Binder design against holo-[acyl-carrier-protein] synthase

The target is holo-[acyl-carrier-protein] synthase from the Terrabacteria group.

Target sequence: MKGIGIDIIEIGRIKDAVNNYGEKFLRRVYSPTEIKYCTRQKAYRIPELAVRFAAKEAYSKAMGTGIKGFGRSNRGLEWQDIEIVNNQDGKPHLSFQGKILDNVQVSLSHSRDYAVASVYVES

Starting binder: DDDGVVVVAEVVGSGKYIRFRFKSGGVVVELDLSRFDRAKTREERKRVVRELREESDRLARRMSPSARRQFRAIADANLALLDIIADLD

Folding the sequences together gives this model.
């Protein structure tokens, strides 16, 4: 079974969420590893946070169930359980609870104003 | 579908709306995200997000498959963000 998800989010919306909610927002969406990767010196790398947000939502769409569809609990799966990790070459991969998903391809891109992610799930 | 054109999405205002224009038709399709800001409780915010998702689905069903993919690419991410924010309060 194959699935594809494509999501676009304005980088400014992620910036606003970070400015308004700080660590509450970051810890709700991103793993500690992702937060460390998206932090340079004393500042958050907002475009990198935005592409990862888009990638997680795109994965949810490619799976056809949404993030809440991973368990059948009232809370569903947590956003931070889905991680974008980069190998030595900088190529992004998607992992779930620390396990790289070999059947999933992810592509991340951003311009000055928009972040785009596409996710392709192989059977 | 008689226009088969690229849907160009715009965010206008202070990020309060998601608007789509059909190039050949000039039709504006709009989701009013400001309803979220006006909600005062967590329960109201969650209800508003549900209502916006239902409206988004209704709009998407009226679109060609190509327009629908473009619309969903923007709308789904924005609504997911609001859903998260509603849980933070």
């Amino acid at each position: 079974m194959k699935g594809i998800g494509i999501d676009i989010i304005e980088i400014g919306r992620i910036k606003d969420a970070v400015n308004n909610y700080g660590e509450k927002f970051l810890r709700r969406v991103y793993s500690p590893t992702e937060i460390k990767y998206c932090t340079r010196q004393k500042a958050y790398r907002i475009p990198e946070l935005a592409v990862r947000f888009a990638a997680k939502e795109a994965y949810s769409k490619a799976m056809g169930t949404g993030i809440k569809g991973f368990g059948r609990s009232n809370r569903g799966l947590e956003w931070q359980d889905i991680e974008i990790v980069n190998n030595q070459d900088g190529k992004p991969h998607l992992s779930f609870q620390g396990k790289i998903l070999d059947n999933v391809q992810v592509s991340l891109s951003h311009s000055r104003d928009y972040a785009v992610a596409s996710v392709y799930v192989e059977s | 579908d008689d226009d088969g054109v690229v849907v160009v999405a715009e965010v206008v205002g202070s990020g309060k709306y998601i608007r789509f224009r059909f190039k050949s038709g000039g039709v504006v399709v709009e989701l009013d995200l400001s309803r979220f800001d006006r909600a005062k409780t967590r329960e109201e915010r969650k209800r508003v997000v549900r209502e916006l998702r239902e409206e988004s689905d209704r709009l998407a069903r009226r679109m060609s498959p190509s327009a629908r993919r473009q619309f969903r690419a923007i709308a789904d991410a924005n609504l997911a963000l609001l859903d998260i924010i509603a849980d933070l309060d």

All structures and binding effects described here are computational predictions, not measurements.

Trial 1. D76S/A77V/N78T/D89S is a much poorer predicted binder than the starting design, which remains the template. In that design, the third helix uses Asp76 to form a salt bridge with target Lys61, Ala77 to pack against target Asp7 and Ile9, and Asn78 to hydrogen-bond to target Arg13. Binder Asp89 only grazes target Tyr21. The variant cannot be placed reliably on the target. Losing the salt bridge or crowding position 77 could be responsible, but the swaps cannot be separated.

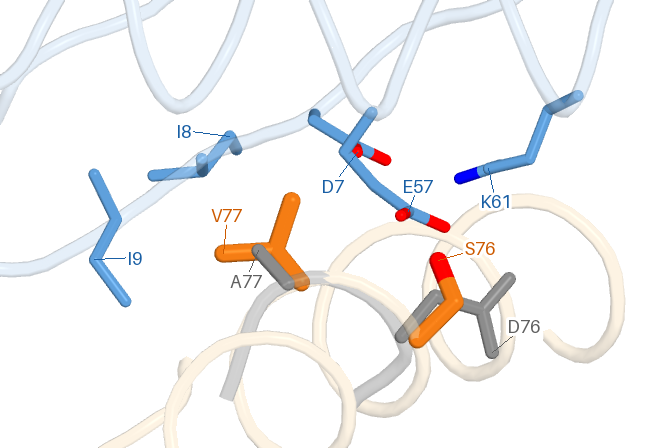
A77V and D76S, with the variant laid onto the earlier design's pose near target Asp7, Ile9 and Lys61; in the close-ups, old side chains are gray, new ones orange and target residues blue. Throughout, dashed lines are the polar contacts of just the one model drawn; the description keeps to bonds found in a majority of the models.

Trial 2. With K16R/R53A/N78E/I84V, the modelled interaction gets stronger, and this becomes the template. Binder Glu78 forms a salt bridge with target Arg13, where asparagine offered a neutral hydrogen bond. The smaller Val84 stays against target Phe25, Val29 and Trp79 but leaves Phe53, which binder Ala80 now reaches. Binder Arg16 and Ala53 have no lasting contacts. The charge pair and the adjusted hydrophobic fit are both plausible contributors.

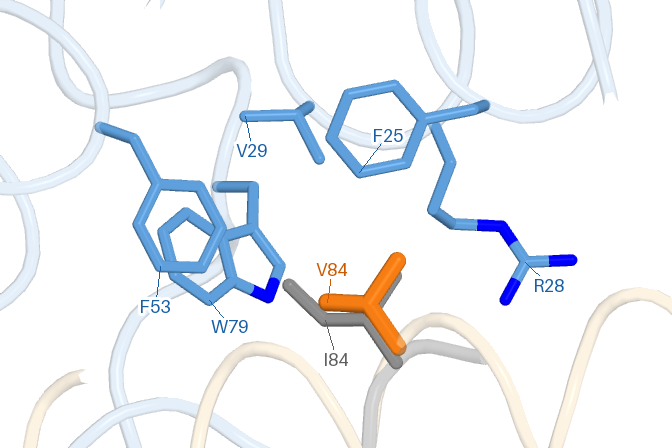
I84V among target Phe25, Val29, Phe53 and Trp79.

Trial 3. E78H/A80S/V84I is computed to be unfavorable and is dropped. Binder His78 trades the salt bridge with target Arg13 for contact with Ile9 and a hydrogen bond to the Glu10 backbone. Binder Ser80 hydrogen-bonds to target Glu57 but leaves Phe53, which binder Ile84 touches again. The new hydrogen bonds may be poor compensation for a lost charge pair and a hydroxyl placed beside aromatic rings.

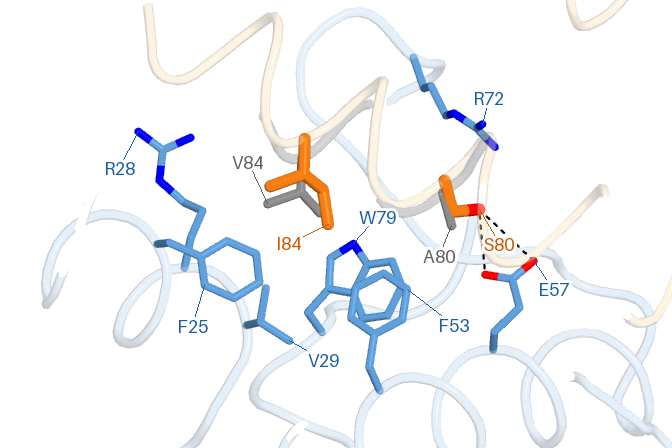
V84I and A80S near target Phe25, Phe53, Glu57 and Trp79.

Trial 4. Y17H/I18P/I74V gives a better predicted binder, and all three swaps enter the template. Binder loop positions 17 and 18 have no persistent target contact before or after, and Val74 rests on target Ile8 just as isoleucine did. The contacts do not explain the gain. Proline might stiffen the loop, but that is conjecture.

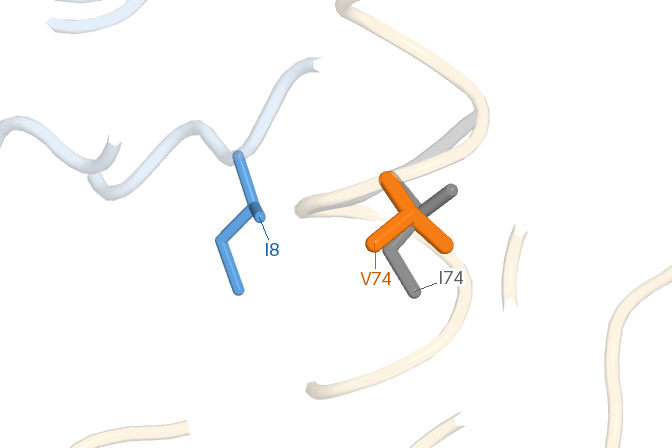
I74V beside target Ile8.

Trial 5. D1I/D76E/A80H makes the modelled interaction much weaker, so the template stands. Binder Glu76 keeps the salt bridge to target Lys61, and His80 contacts target Glu57, Phe70 and Trp79 but not Phe53. Binder Ile1 loses a marginal contact with target Ile6. Elsewhere, binder Ala73 loses its packing and backbone hydrogen bond with target Ile8, and Ala77 leaves target Asp7. One reading is that the bulkier side chains lift the helix off this target strand.

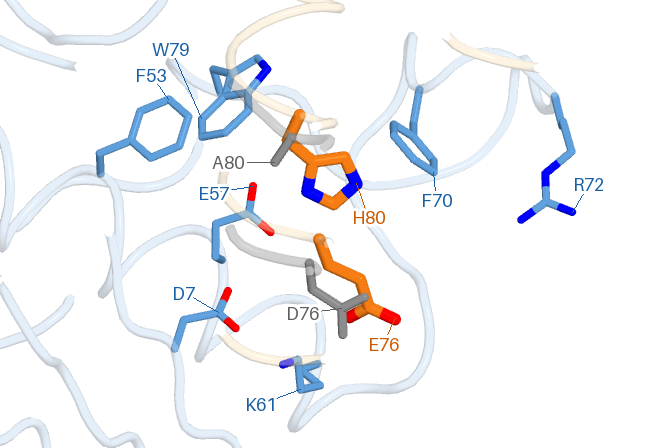
A80H and D76E near target Glu57, Lys61, Phe70 and Trp79.

Trial 6. R72K/D76E/L79F/L81M is a poorer predicted binder and is not kept. Binder Lys72 only brushes target Lys61, losing the backbone hydrogen bond, while Glu76 preserves the salt bridge to it. Binder Phe79 gains packing on target Phe70. Met81 stays against target Arg13, Ile14, Phe25 and Phe53, exchanging Ile9 for Ala17. The lost hydrogen bond or the more flexible side chains at 76 and 81 may outweigh the added packing.

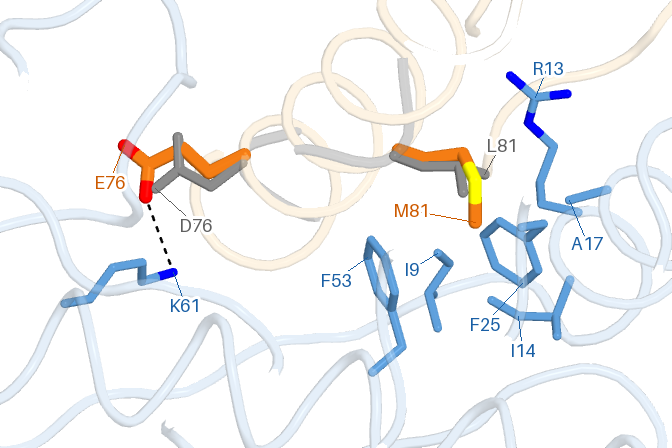
L81M and D76E with target Arg13, Ile14, Phe25, Phe53 and Lys61.

Trial 7. D1W/D76S/L79I/L88W is computed to be strongly unfavorable, leaving the template unchanged. Binder Trp1 gains packing on target Ile6 and Ile8, and Ile79 makes no stable contact. Ser76 reduces the salt bridge with target Lys61 to a hydrogen bond. Trp88 keeps target Tyr21, Lys24 and Phe25 but loses Arg28. As in trial 1, removing the charge at 76 is a suspect, though the large ring at 88 could also fit badly.

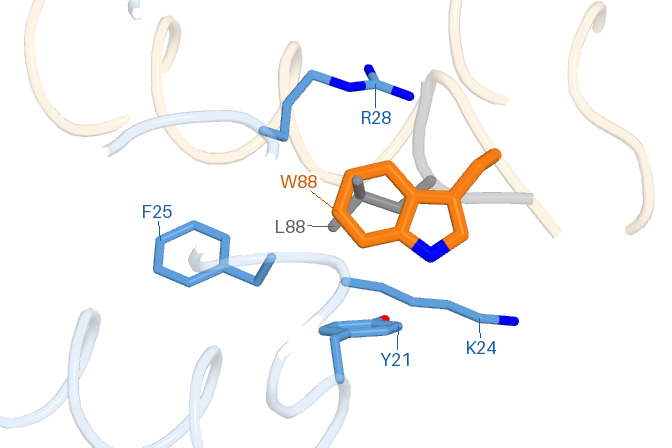
L88W against target Tyr21, Lys24, Phe25 and Arg28.

Trial 8. L81S alone weakens the modelled interaction, and leucine stays. Binder Leu81 fills a largely hydrophobic site formed by target Ile9, Arg13, Ile14, Phe25 and Phe53. Serine reaches only Phe53, which binder Val84 now touches too. A short polar side chain probably leaves this site underfilled.

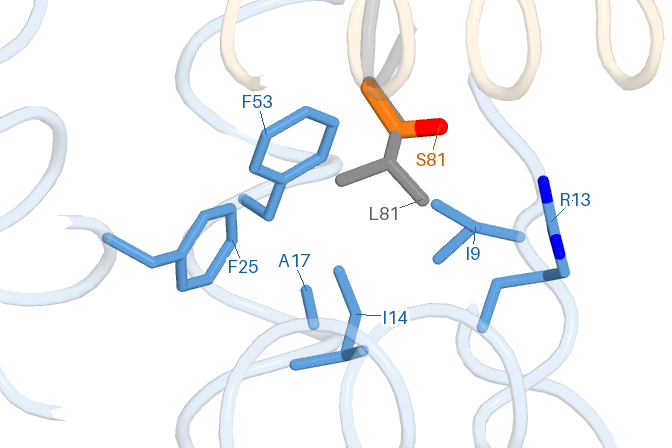
L81S amid target Ile9, Arg13, Ile14, Phe25 and Phe53.

Trial 9. A9M, in the binder's first strand, yields a poorer predicted binder and is discarded. The backbone hydrogen bond from Ala9 to target Tyr114 disappears, and methionine finds no regular partner. Binder Val74 also leaves target Ile8, while His17 gains a hydrogen bond to target Arg13 and Asp83 one to the target Gly71 backbone. The pose seems to shift, but these mixed changes give no clear cause.

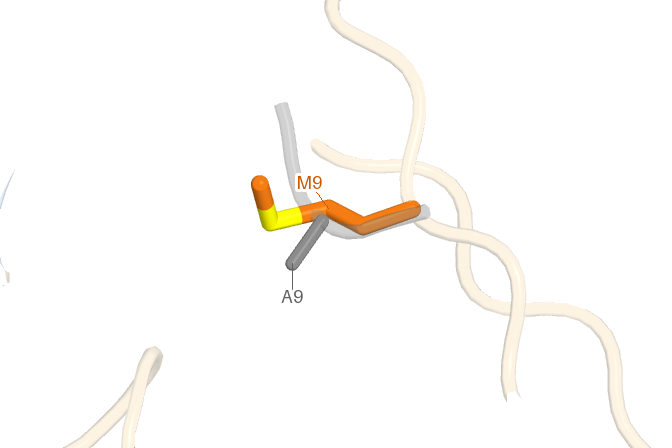
A9M, with the old binder laid onto the new pose and no target residue close enough to draw.

Trial 10. V11K is computed to be favorable and joins the template. In a binder loop, Val11 packed on target Arg13 and made a backbone hydrogen bond to Glu10, whereas lysine holds no steady contact. Nearby, binder Arg16 now packs on target Asn20 and His17 hydrogen-bonds to target Arg13, while Val74 leaves target Ile8. The benefit may come indirectly from a resettled loop. However, the changes at His17 and Val74 also occur in trial 9, so they cannot explain it by themselves.

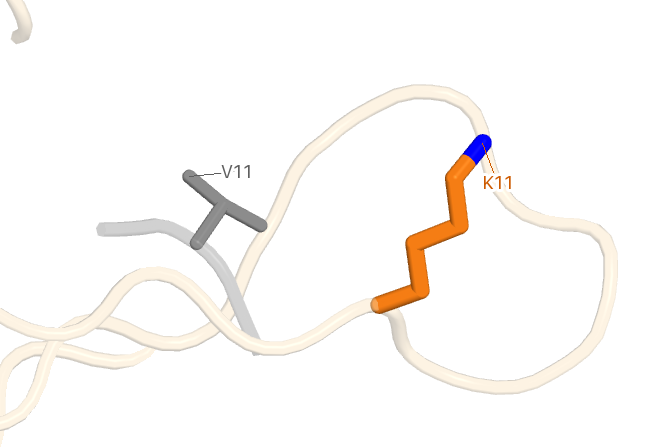
V11K, with the old binder laid onto the new pose and no target residue within drawing range.

Trial 11. With L82F, the modelled interaction gets far weaker, and the swap is rejected. Binder Leu82 lies at the edge of the interface, just reaching target Arg13, and phenylalanine has no consistent target contact. Binder His17 loses its hydrogen bond to Arg13, and Asp83 its packing on target Gly69. The ring may disturb how the binder's helix and loop sit together, since so slight a direct contact hardly accounts for the drop.

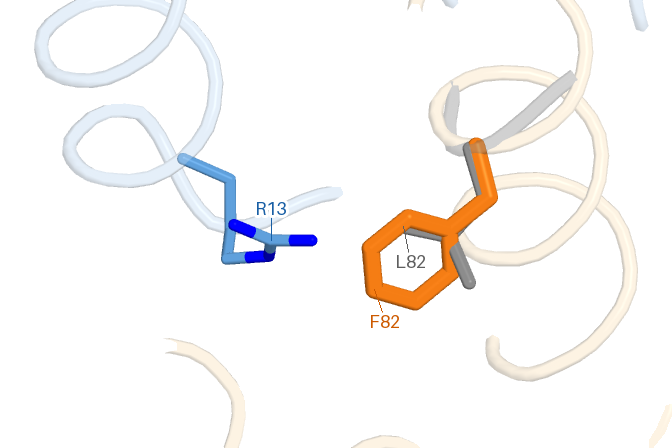
L82F near target Arg13.

Trial 12. R72E leaves predicted binding about the same, and the template keeps arginine. Binder residue 72 hydrogen-bonds to target Lys61 through its backbone with either side chain, which probably explains why it tolerates a charge reversal. Binder Ala80 loses contact with target Phe70 at no evident cost.

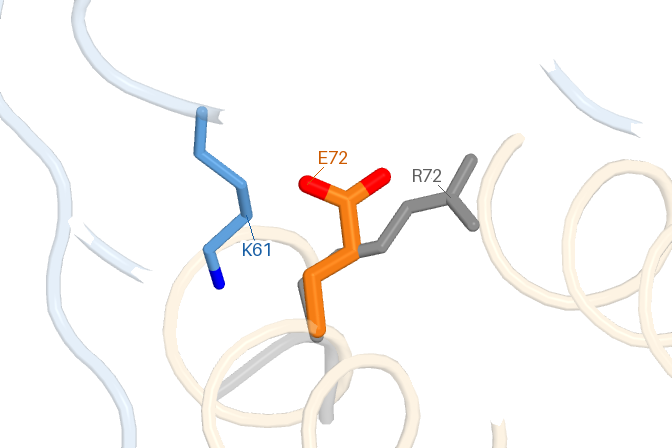
R72E next to target Lys61.

Trial 13. A73P/E78Q/L88V is a poorer predicted binder and is not carried forward. Binder Pro73 retains the packing on target Ile6 and Ile8 and the backbone hydrogen bond to Ile8, and adds Asp7, but neighboring Arg72 loses its bond to target Lys61. Gln78 makes only a hydrogen bond to target Arg13 in place of the salt bridge. Val88 keeps leucine's partners. The polar losses look like the likelier cause.

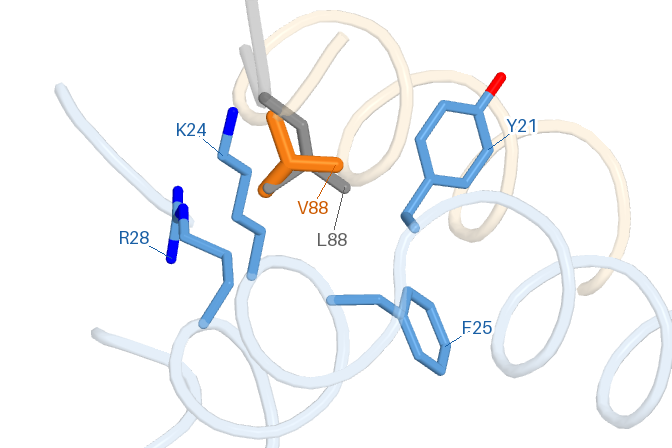
L88V beside target Tyr21, Lys24, Phe25 and Arg28.

Trial 14. R16Q/V49L/A73Y/L81F is computed to be highly unfavorable, and the template holds. Binder Tyr73 leaves target Ile6 and Ile8, including the backbone pairing, and contacts Lys61 instead. Phe81 keeps target Arg13 and Phe53 but loses Phe25. Gln16 scarcely reaches target Asn20, and Leu49 stays out of contact. Binder His17 and Arg72 also lose their hydrogen bonds to the target. Aromatic rings may be too large at 73 and 81, though neither swap is tested alone.

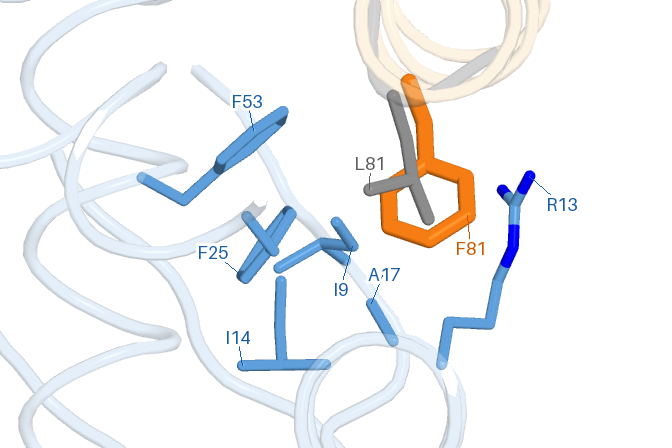
L81F near target Arg13, Phe25 and Phe53.

Trial 15. L88V by itself makes essentially no difference to the modelled interaction, so Leu88 is retained. Valine packs on the same target residues, Tyr21, Lys24, Phe25 and Arg28. Binder Arg16 and Asp89 gain contacts with target Tyr21, while Ala80 leaves target Phe70. Either aliphatic side chain seems adequate here, which points to A73P, E78Q or both as the cause of the loss in trial 13.

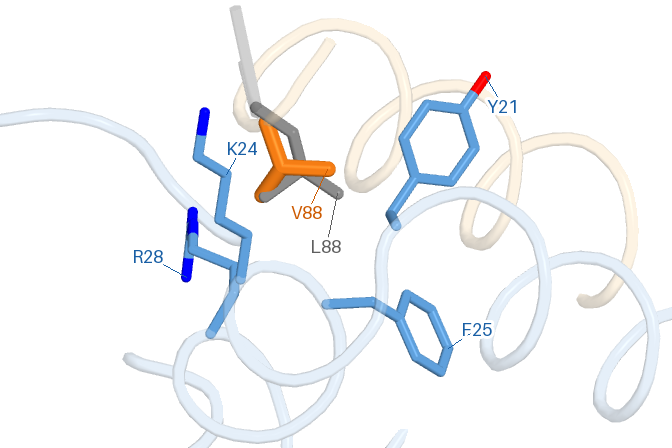
L88V with target Tyr21, Lys24, Phe25 and Arg28.

Trial 16. R16M/E78D/V84K produces a poorer predicted binder and is set aside. Binder Met16 packs on target Asp16 and Asn20, and Asp78 keeps the salt bridge with target Arg13. Lys84 leaves target Phe25 and brings a positive charge close to Arg28, amid Val29, Phe53 and Trp79. Binder Ala73 also loses packing on target Ile8. Repulsion within a mostly hydrophobic patch is a reasonable explanation, although V84K is not isolated.

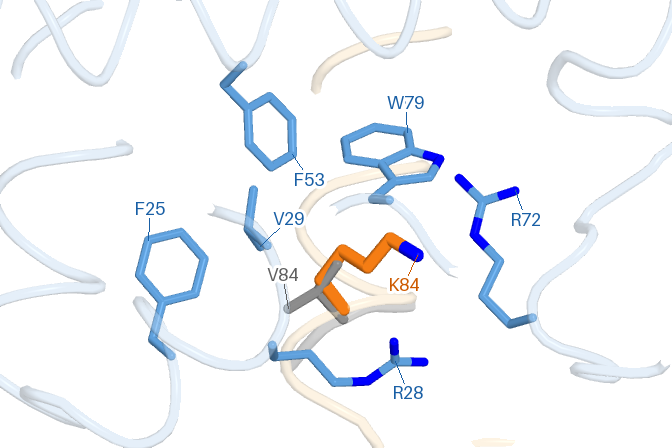
V84K among target Arg28, Val29, Phe53 and Trp79.

The best design is the template from trial 10, carrying V11K/K16R/Y17H/I18P/R53A/I74V/N78E/I84V. It is a far better predicted binder than the starting design, and its interface is modelled with confidence.

Final binder: DDDGVVVVAEKVGSGRHPRFRFKSGGVVVELDLSRFDRAKTREERKRVVRELAEESDRLARRMSPSARRQFRAVADAELALLDVIADLD

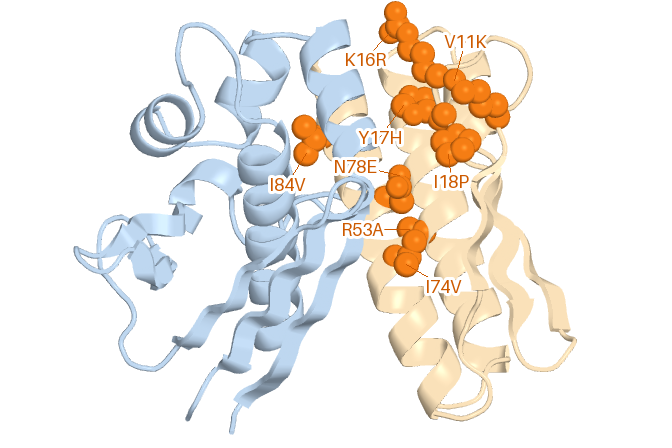
The whole final complex, with the target pale blue, the binder pale orange and side chains that differ from the start as orange spheres.

The predictions favor a binder whose third helix carries the interface, with small residues where it lies closest to the target. Binder Ala73 pairs its backbone with target Ile8, Ala77 sits on target Asp7 and Ile9, and Ala80 meets target Phe53, Phe70 and Trp79. Further along, aliphatic side chains suit the hydrophobic surface around target Phe25: leucine at binder position 81, valine at 84, and leucine or valine at 88. The value of Leu81 is shown by a single swap, while most other preferences are inferred from combined swaps.

Around this core, the predictions favor acidic binder residues facing the target's basic ones: Asp76 with Lys61 and Glu78 with Arg13. Binder Asp87 also pairs with target Arg28, and binder Asp57 with target Arg72, though neither is varied. Lysine is preferred to valine at binder position 11, apparently indirectly, and position 72 accepts either charge.

The computed results argue against serine at binder position 81, phenylalanine at 82 and methionine at 9. Less directly, they discourage larger side chains at 73, 77 and 80, removing the negative charge at 76 or 78, and placing a positive charge at 84.